Designing a minibinder against a Xenorhabdus Sel1 repeat protein

The target is a Sel1 repeat family protein from Xenorhabdus, possibly a single domain of it: MDEKTHIEILHALANSGHIGAQYELGTMYAEGKGVKQDYIKAKDWYEKAALQGDIDSQASLGFMYYNAEGIPQDYIKAKEWFEKAAAQGSAASQAFLGIMYYVLCIM

The starting binder is: MSERIKEVLEVIEIAEEPAENFIESQAQGGSSGNSPEVVERFIEAFERLIETLKELLEELKAEEAAQ

Structure prediction before any mutation:
């Protein structure tokens, strides 16, 4: 399957509400893979998947706010998204939250 | 300045063990709840966070030595 057709299928699936396609498009726009890099579109697609409970999208939004990836840095929003992922069993989000505020307070 | 160095050292001690425990648990096949791709982002974030603290520590030590 060629890359153009794959991307068109992903957009169709994501527009229909498919969580996996929404997450994948978010990542593709964040990295500029097969599409022109666009952090605003990445955020929008991640939000759609995250609001449907996608743990990877929730963590990815946390990182977008934590690292200011094309959007203003917002540690409070980053924390909120990591907390949602942690509540769903993201051990990585739980561990990161445990030290995040200690480090941020010193910096 | 000496107090600031002590604060940074304390935070490094607080952060290092949980970060290392998480990284080790993933190398042993521990459940994370996230895809391997996202887990790798967290590992990199833990590593960068510790590196940043150690860089801050070295900057503070250099500032104190220059007084």
């Amino acid at each position: 399957m060629d890359e153009k057709t794959h991307i068109e299928i992903l957009h169709a699936l994501a527009n229909s509400g498919h969580i996996g396609a929404q997450y994948e498009l978010g990542t593709m726009y964040a990295e500029g893979k097969g599409v022109k890099q666009d952090y605003i579109k990445a955020k929008d697609w991640y939000e759609k998947a995250a609001l449907q409970g996608d743990i990877d999208s929730q963590a990815s939004l946390g990182f977008m706010y934590y690292n200011a990836e094309g959007i203003p840095q917002d540690y409070i929003k980053a924390k909120e998204w990591f907390e949602k992922a942690a509540a769903q069993g993201s051990a990585a989000s739980q561990a990161f939250l445990g030290i995040m505020y200690y480090v941020l307070c010193i910096m | 300045m000496s107090e600031r160095i002590k604060e940074v050292l304390e935070v490094i001690e607080i952060a290092e063990e949980p970060a290392e425990n998480f990284i080790e648990s993933q190398a042993q096949g521990g459940s994370s709840g996230n895809s391997p791709e996202v887990v790798e982002r967290f590992i990199e974030a833990f590593e960068r966070l510790i590196e940043t603290l150690k860089e801050l520590l070295e900057e503070l030590k250099a500032e104190e030595a220059a007084q």

Every structure here is computed, and every verdict on binding comes from a predicted interface rather than a measurement.

What does I14->K + N34->Q + A45->T do to the starting binder? It is predicted to boost binding. On the binder's second helix, T45 keeps alanine's contacts with target F63 and F96, reaches Y66 and hydrogen-bonds to N67, a plausible gain from a side chain offering both a methyl and a hydroxyl. In the binder's loop, Q34 retains the bonds to target D56 and S90 and settles against A92, while K14 rests on target Y102 as isoleucine did. This becomes the parent, the design that following steps build on until another surpasses it.

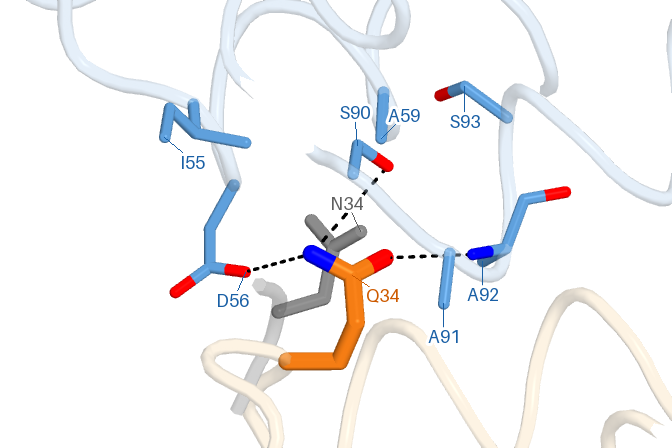
N34->Q beside target D56, S90 and A92, with the old side chain gray, the new one orange and target residues blue. In every panel, a dashed line is a polar contact in that particular model; a bond that most other predictions lack is treated as absent in the text.

How does Q34->D + L49->T + L53->T fare? The modelled interaction gets stronger. Binder D34 sits near the like charge of target D56, but keeps the S90 bond and adds bonds to the backbone of A91 and A92. Aspartate often caps the start of a helix this way, which may outweigh the repulsion. Binder T49 gains a hydrogen bond to target Y66, and T53 remains peripheral. All three substitutions pass into the new parent.

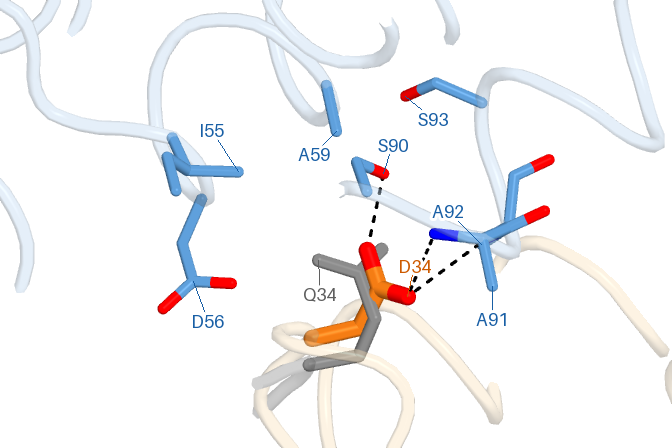
Q34->D among target D56, S90, A91 and A92.

Does K6->R + S32->T + E37->A matter? It is predicted to be neutral. Binder position 6 has no lasting contact either way, and 37 only grazes the target. Binder T32 adds a touch on target A91, but the hydrogen bond there runs between backbones and survives the swap. The parent is unchanged.

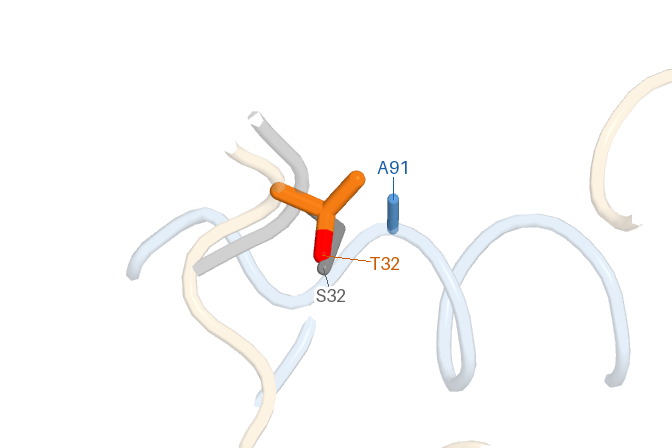
S32->T next to target A91.

What comes of R4->I + D34->Y + V38->P? The design underperforms badly in silico and is dropped. No reliable binding arrangement emerges, so the new contacts are unknown. In the parent, R4 bonds to the backbone of target I106, D34 to the S90–A92 stretch, and V38 lies against D56 and A59. Isoleucine cannot make arginine's bond, tyrosine is a bulky replacement for aspartate, and proline may disturb the second helix.

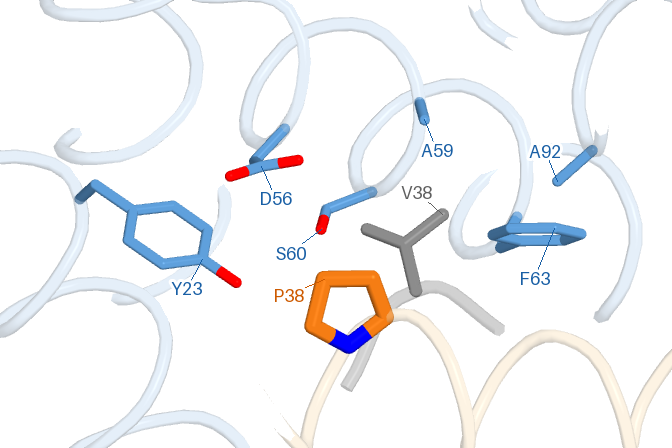
V38->P with target D56, A59 and their neighbors.

And D34->T + F42->L + R48->K? This step is predicted to diminish binding sharply, so the parent stands. Binder T34 touches target S90 but makes none of aspartate's hydrogen bonds. At binder 42, leucine still meets target F63, A92 and F96 and picks up F82, but loses the ring's reach to A95 and I99. Either loss could be costly, whereas K48 gives up only a faint contact with target N67.

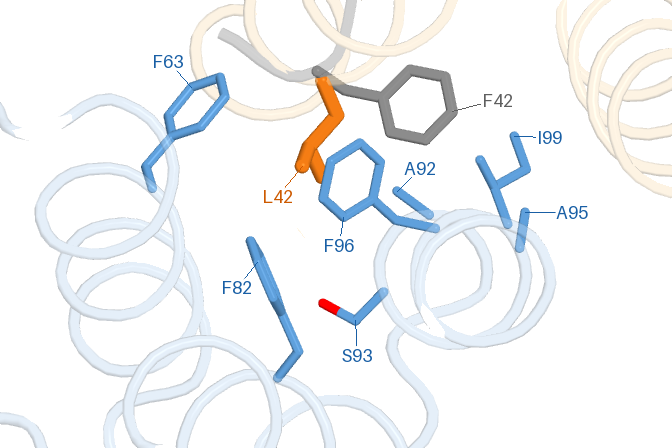
F42->L amid target F63, A92, A95, F96 and I99.

What is the effect of E7->Q + R48->N + L56->Q? The modelled interaction gets weaker, and the set is discarded. Binder Q7 loosens its contact with target I106, N48 drifts from target N67, and binder 56 skims I106 before and after. Such small shifts do not clearly explain the result.

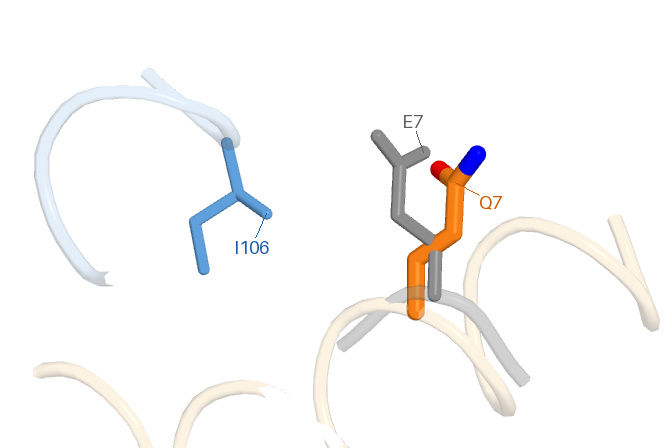
E7->Q beside target I106.

Where does K14->L + R41->K + T45->L lead? It is predicted to be strongly deleterious and is not kept. Binder K41 forms a salt bridge with target E31 in place of arginine's bridge to E69. Binder L45 keeps the aromatic neighbors but cannot bond to target N67, and binder D34 loses its bonds to the target backbone. Since L14 still meets target Y102, the lost polar links are the likelier cause.

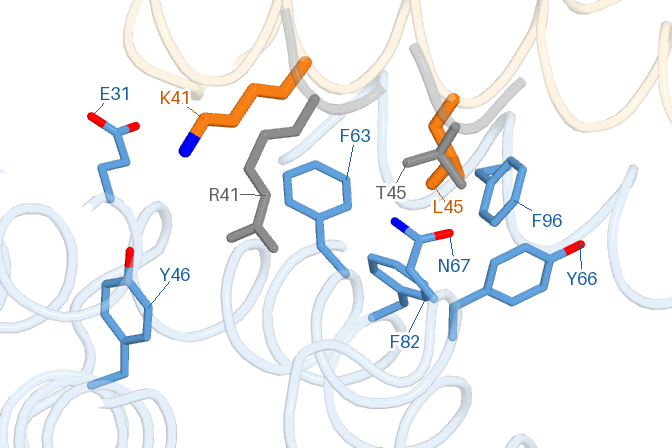
T45->L and R41->K near target E31, F63, Y66 and N67.

How about S35->H + T45->N + R48->Q? The variant falls far behind the parent in silico and is set aside. Binder H35 lacks serine's hydrogen bond to target Y23. Binder N45 preserves the bond to target N67 but loses Y66, hinting that threonine's shape matters alongside its polarity. Binder Q48 stays marginal, like the arginine before it.

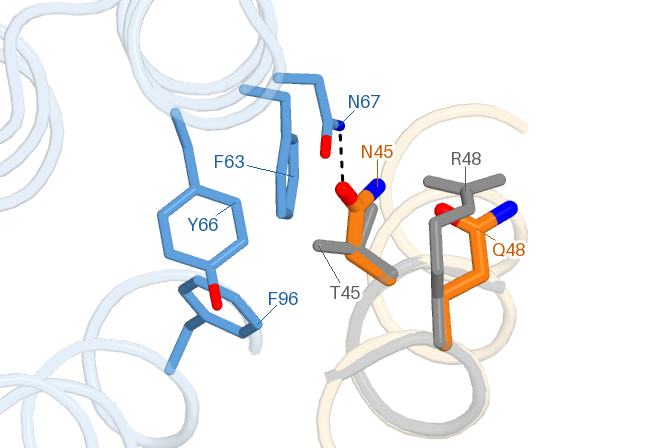
T45->N and R48->Q by target F63, Y66, N67 and F96.

What happens with F22->Y + S35->A + T53->H? Predicted binding diminishes, leaving the parent in place. Binder Y22 covers target A91, A92 and A95 as phenylalanine does, and H53 gains a bond to the backbone of target V103. The cost may lie in the binder's loop, where A35 no longer bonds to target Y23 or D56, and D34 lets go of S90.

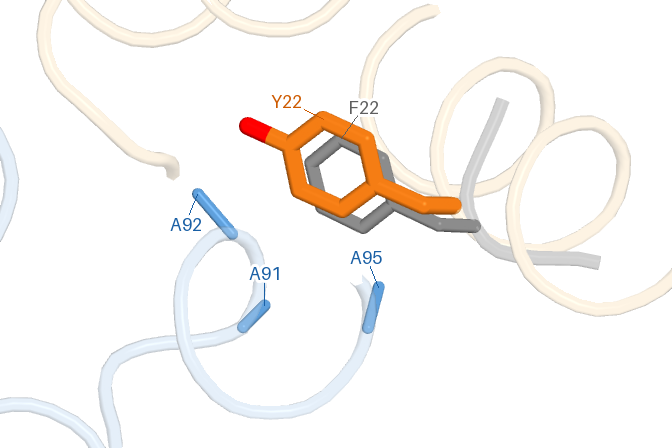
F22->Y over target A91, A92 and A95.

Does K14->R + R41->Y + F42->L shift the picture? The modelled interaction becomes much weaker, and the step is rejected. Binder Y41 lies against target F63 but has no charge to pair with E69, and L42 again falls short of target A95 and I99. Binder F46 picks up target A95 and F96, apparently without compensating. R14 keeps lysine's contact with target Y102.

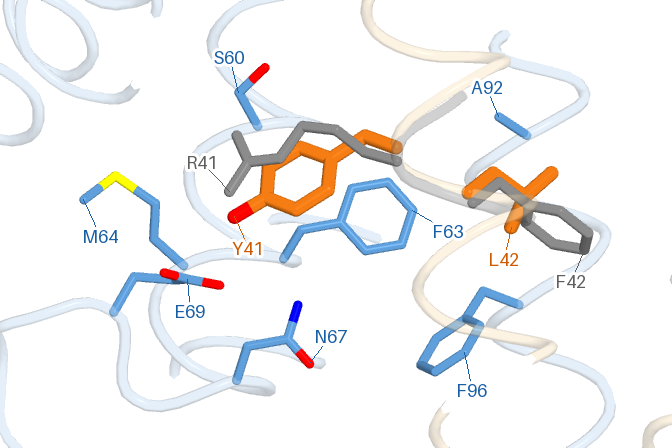
F42->L and R41->Y around target F63, E69, A92 and F96.

What does V11->A + P18->I + E59->S bring? It outperforms the parent in silico. Proline at binder 18 only brushes the target, whereas isoleucine nestles against A95, G98, I99 and Y102. A branched hydrophobe suits the space beside a glycine, and removing proline may also steady the first helix. That is the likeliest source of the gain, since binder A11 loses target V103 and S59 lies away from the interface. This design takes over as the parent.

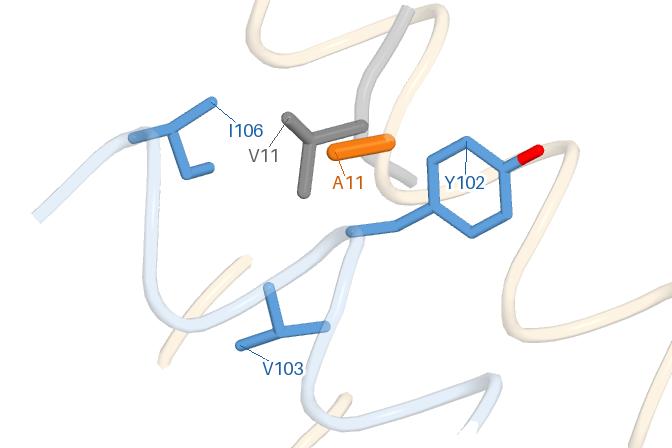
V11->A facing target Y102, V103 and I106.

Next, what of I18->A + F22->L + D34->L? It is predicted to diminish binding severely, and the parent remains. Binder A18 reaches only target I99, and L22 only A92, so both cover less of the nonpolar surface. Binder L34 exchanges aspartate's hydrogen bonds for contact with target I55. With all three sites depleted, the blame cannot be divided.

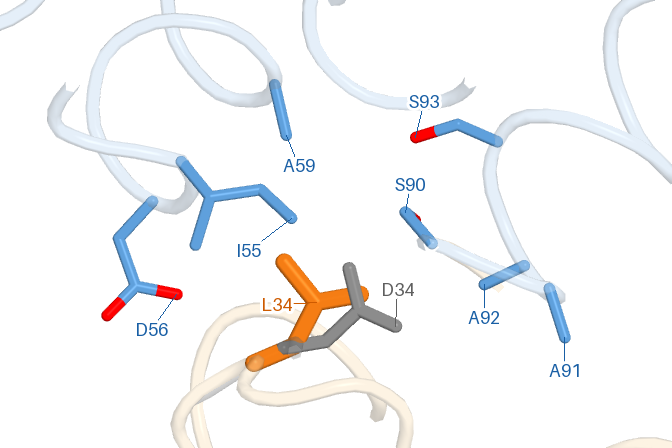
D34->L near target I55, D56, S90 and A92.

How does S35->N + R41->H + T45->L compare? It underperforms in silico and goes no further. Binder N35 bonds to target D56 but not Y23, H41 loses the salt bridge to target E69, and L45 loses the bond to N67. Both new helix residues still touch target F63, suggesting that contact with this ring does not replace the polar pairings.

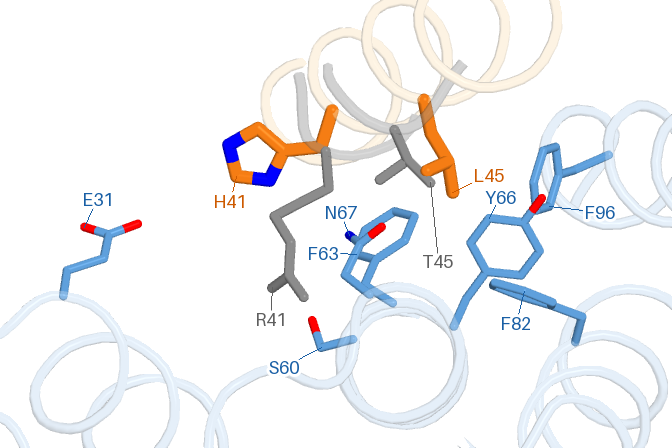
T45->L and R41->H with target F63, Y66, N67 and F96.

What follows from I18->N + E37->W + V38->Y? The combination is predicted to be highly deleterious and is abandoned. Polar N18 on the binder retains only target A95. Binder W37 reaches target T27, A30 and E31, and Y38 trades D56 for F63. The whole binder shifts, and its first helix loses contacts with target I106, perhaps because the large rings lever it out of place.

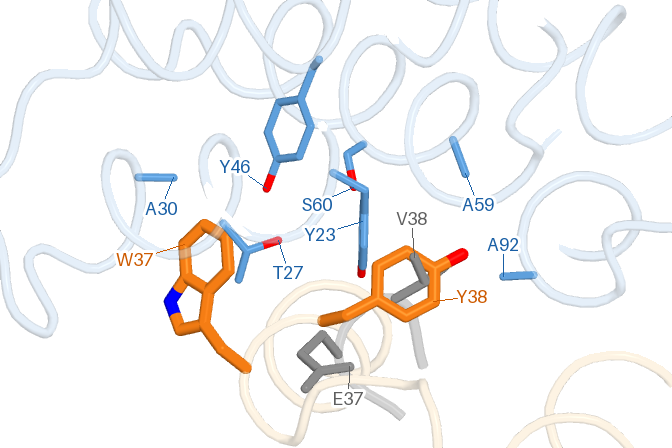
V38->Y and E37->W near target Y23, T27, A30 and A59.

And if the substitutions are K14->W + R41->Q + F42->I? The modelled interaction weakens greatly, so the parent carries on. Binder W14 finds no partner beyond target Y102, and uncharged Q41 forfeits the E69 salt bridge. Binder I42 misses target A95 and I99 much as leucine does, which suggests that hydrophobicity alone is insufficient here.

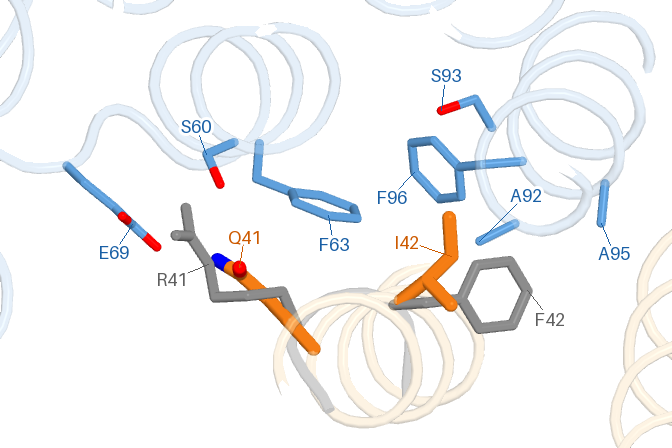
F42->I and R41->Q beside target F63, E69, A95 and F96.

What is the verdict on A15->S + D34->N + F46->M? It is predicted to be neutral and is not adopted. Binder S15 stays against target I99, and flexible M46 extends to A95 and F96. Binder N34 gives up the backbone bonds but keeps target S90 and bonds to D56 without repulsion, possibly an even trade. Binder S35 loses target Y23 and F42 loses A95, so neither contact seems indispensable alone.

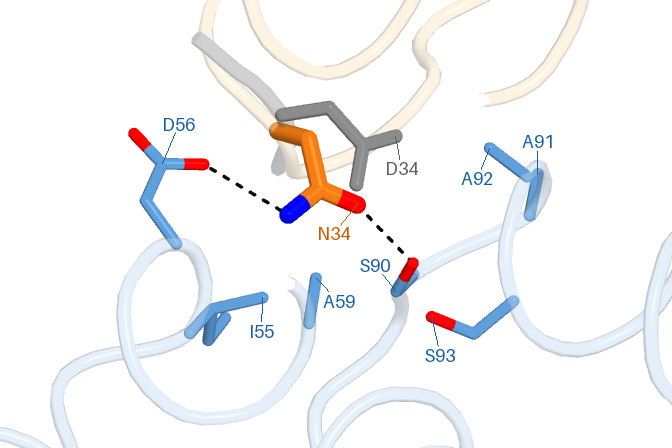
D34->N among target D56, S90, A91 and A92.

How does the binder respond to A11->F + T49->E + T53->I? Its predicted binding diminishes, and the step is not retained. Binder F11 adds target C105, E49 keeps the bond to Y66, and I53 sits more firmly on V103 and I106. The contacts do not explain the decline, though crowding or partial burial of glutamate's charge could contribute.

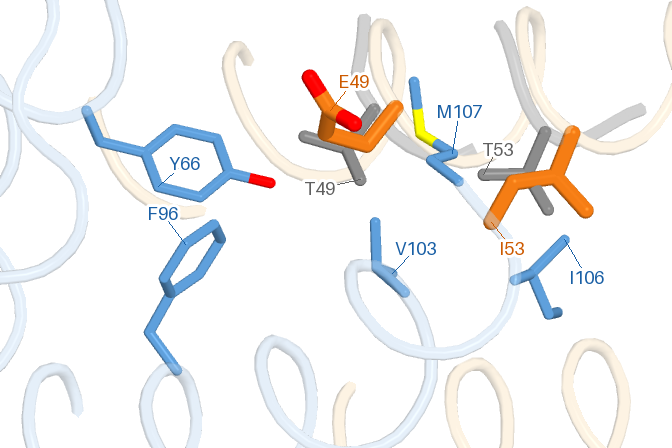
T49->E and T53->I by target Y66, V103, I106 and M107.

What does K14->N + E37->L + F42->W do? It performs on a par with the parent in silico and does not replace it. Binder W42 keeps all of phenylalanine's partners and adds a hydrogen bond to the backbone of target A92, consistent with a site that suits a broad aromatic ring. Binder N14 still touches target Y102, and L37 hardly meets the target.

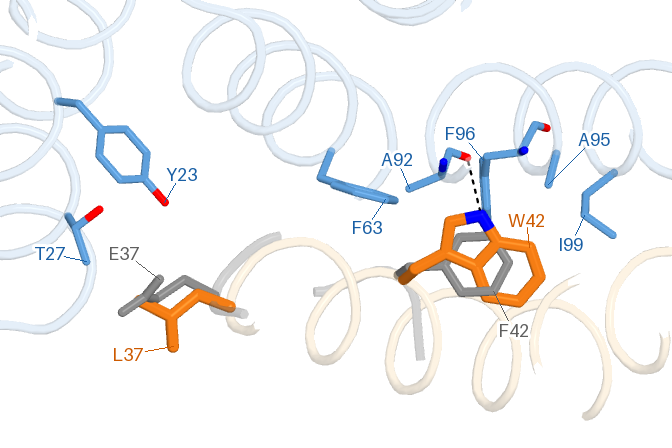
F42->W and E37->L with target Y23, F63, A92 and F96.

What about A15->E + F42->L + R48->K? It is predicted to be markedly deleterious and is left behind. Binder L42 again loses target A95 and I99, and K48 has no lasting partner. Binder E15 also puts a charge against nonpolar target I99, so leucine may not be solely responsible.

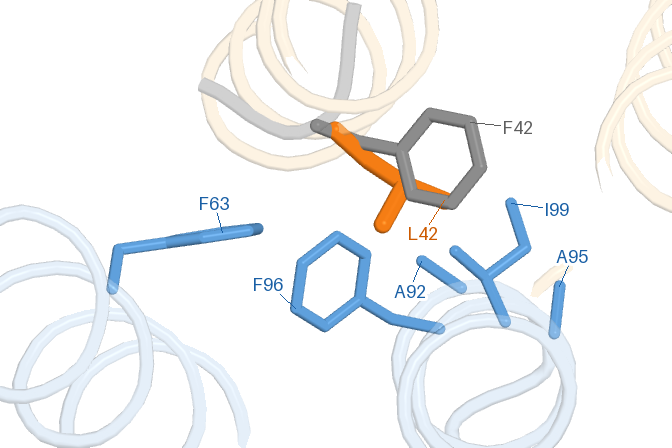
F42->L within target F63, A92, A95, F96 and I99.

The best design combines the substitutions of the first, second and eleventh steps, and far outperforms the start in silico with a confidently modelled interface: MSERIKEVLEAIEKAEEIAENFIESQAQGGSSGDSPEVVERFIETFERTIETTKELLESLKAEEAAQ

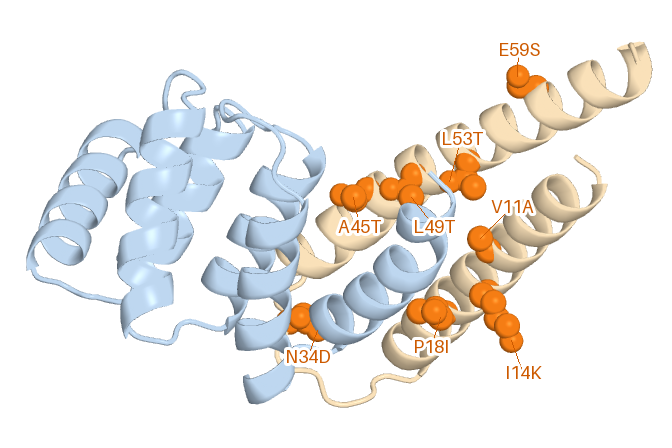
The final complex, with the target pale blue, the binder pale orange and side chains that differ from the start as orange spheres.

What does this target want? Because substitutions come in groups, these preferences are inferences. The predictions favor an aromatic at binder 42, phenylalanine or tryptophan, spanning the target patch of F63, A92, A95, F96 and I99. They favor further nonpolar cover from the binder's first helix, with I18 beside target G98, F22 over A91 to A95, and small residues at 11 and 15. Binder R4 and V8 hold the far end at target I106.

Around this core, the predictions favor specific polar partners: binder R41 for target E69, T45 for N67 and Y66, T49 for Y66, and aspartate or asparagine at 34 for the region around S90. Serine looks safest at binder 35 and valine at 38, while 14 accepts more variety. They argue against leucine or isoleucine at 42, hydrophobes at 34, bulky replacements at 38 or 45, giving up arginine at 41, and a small or polar residue at 18.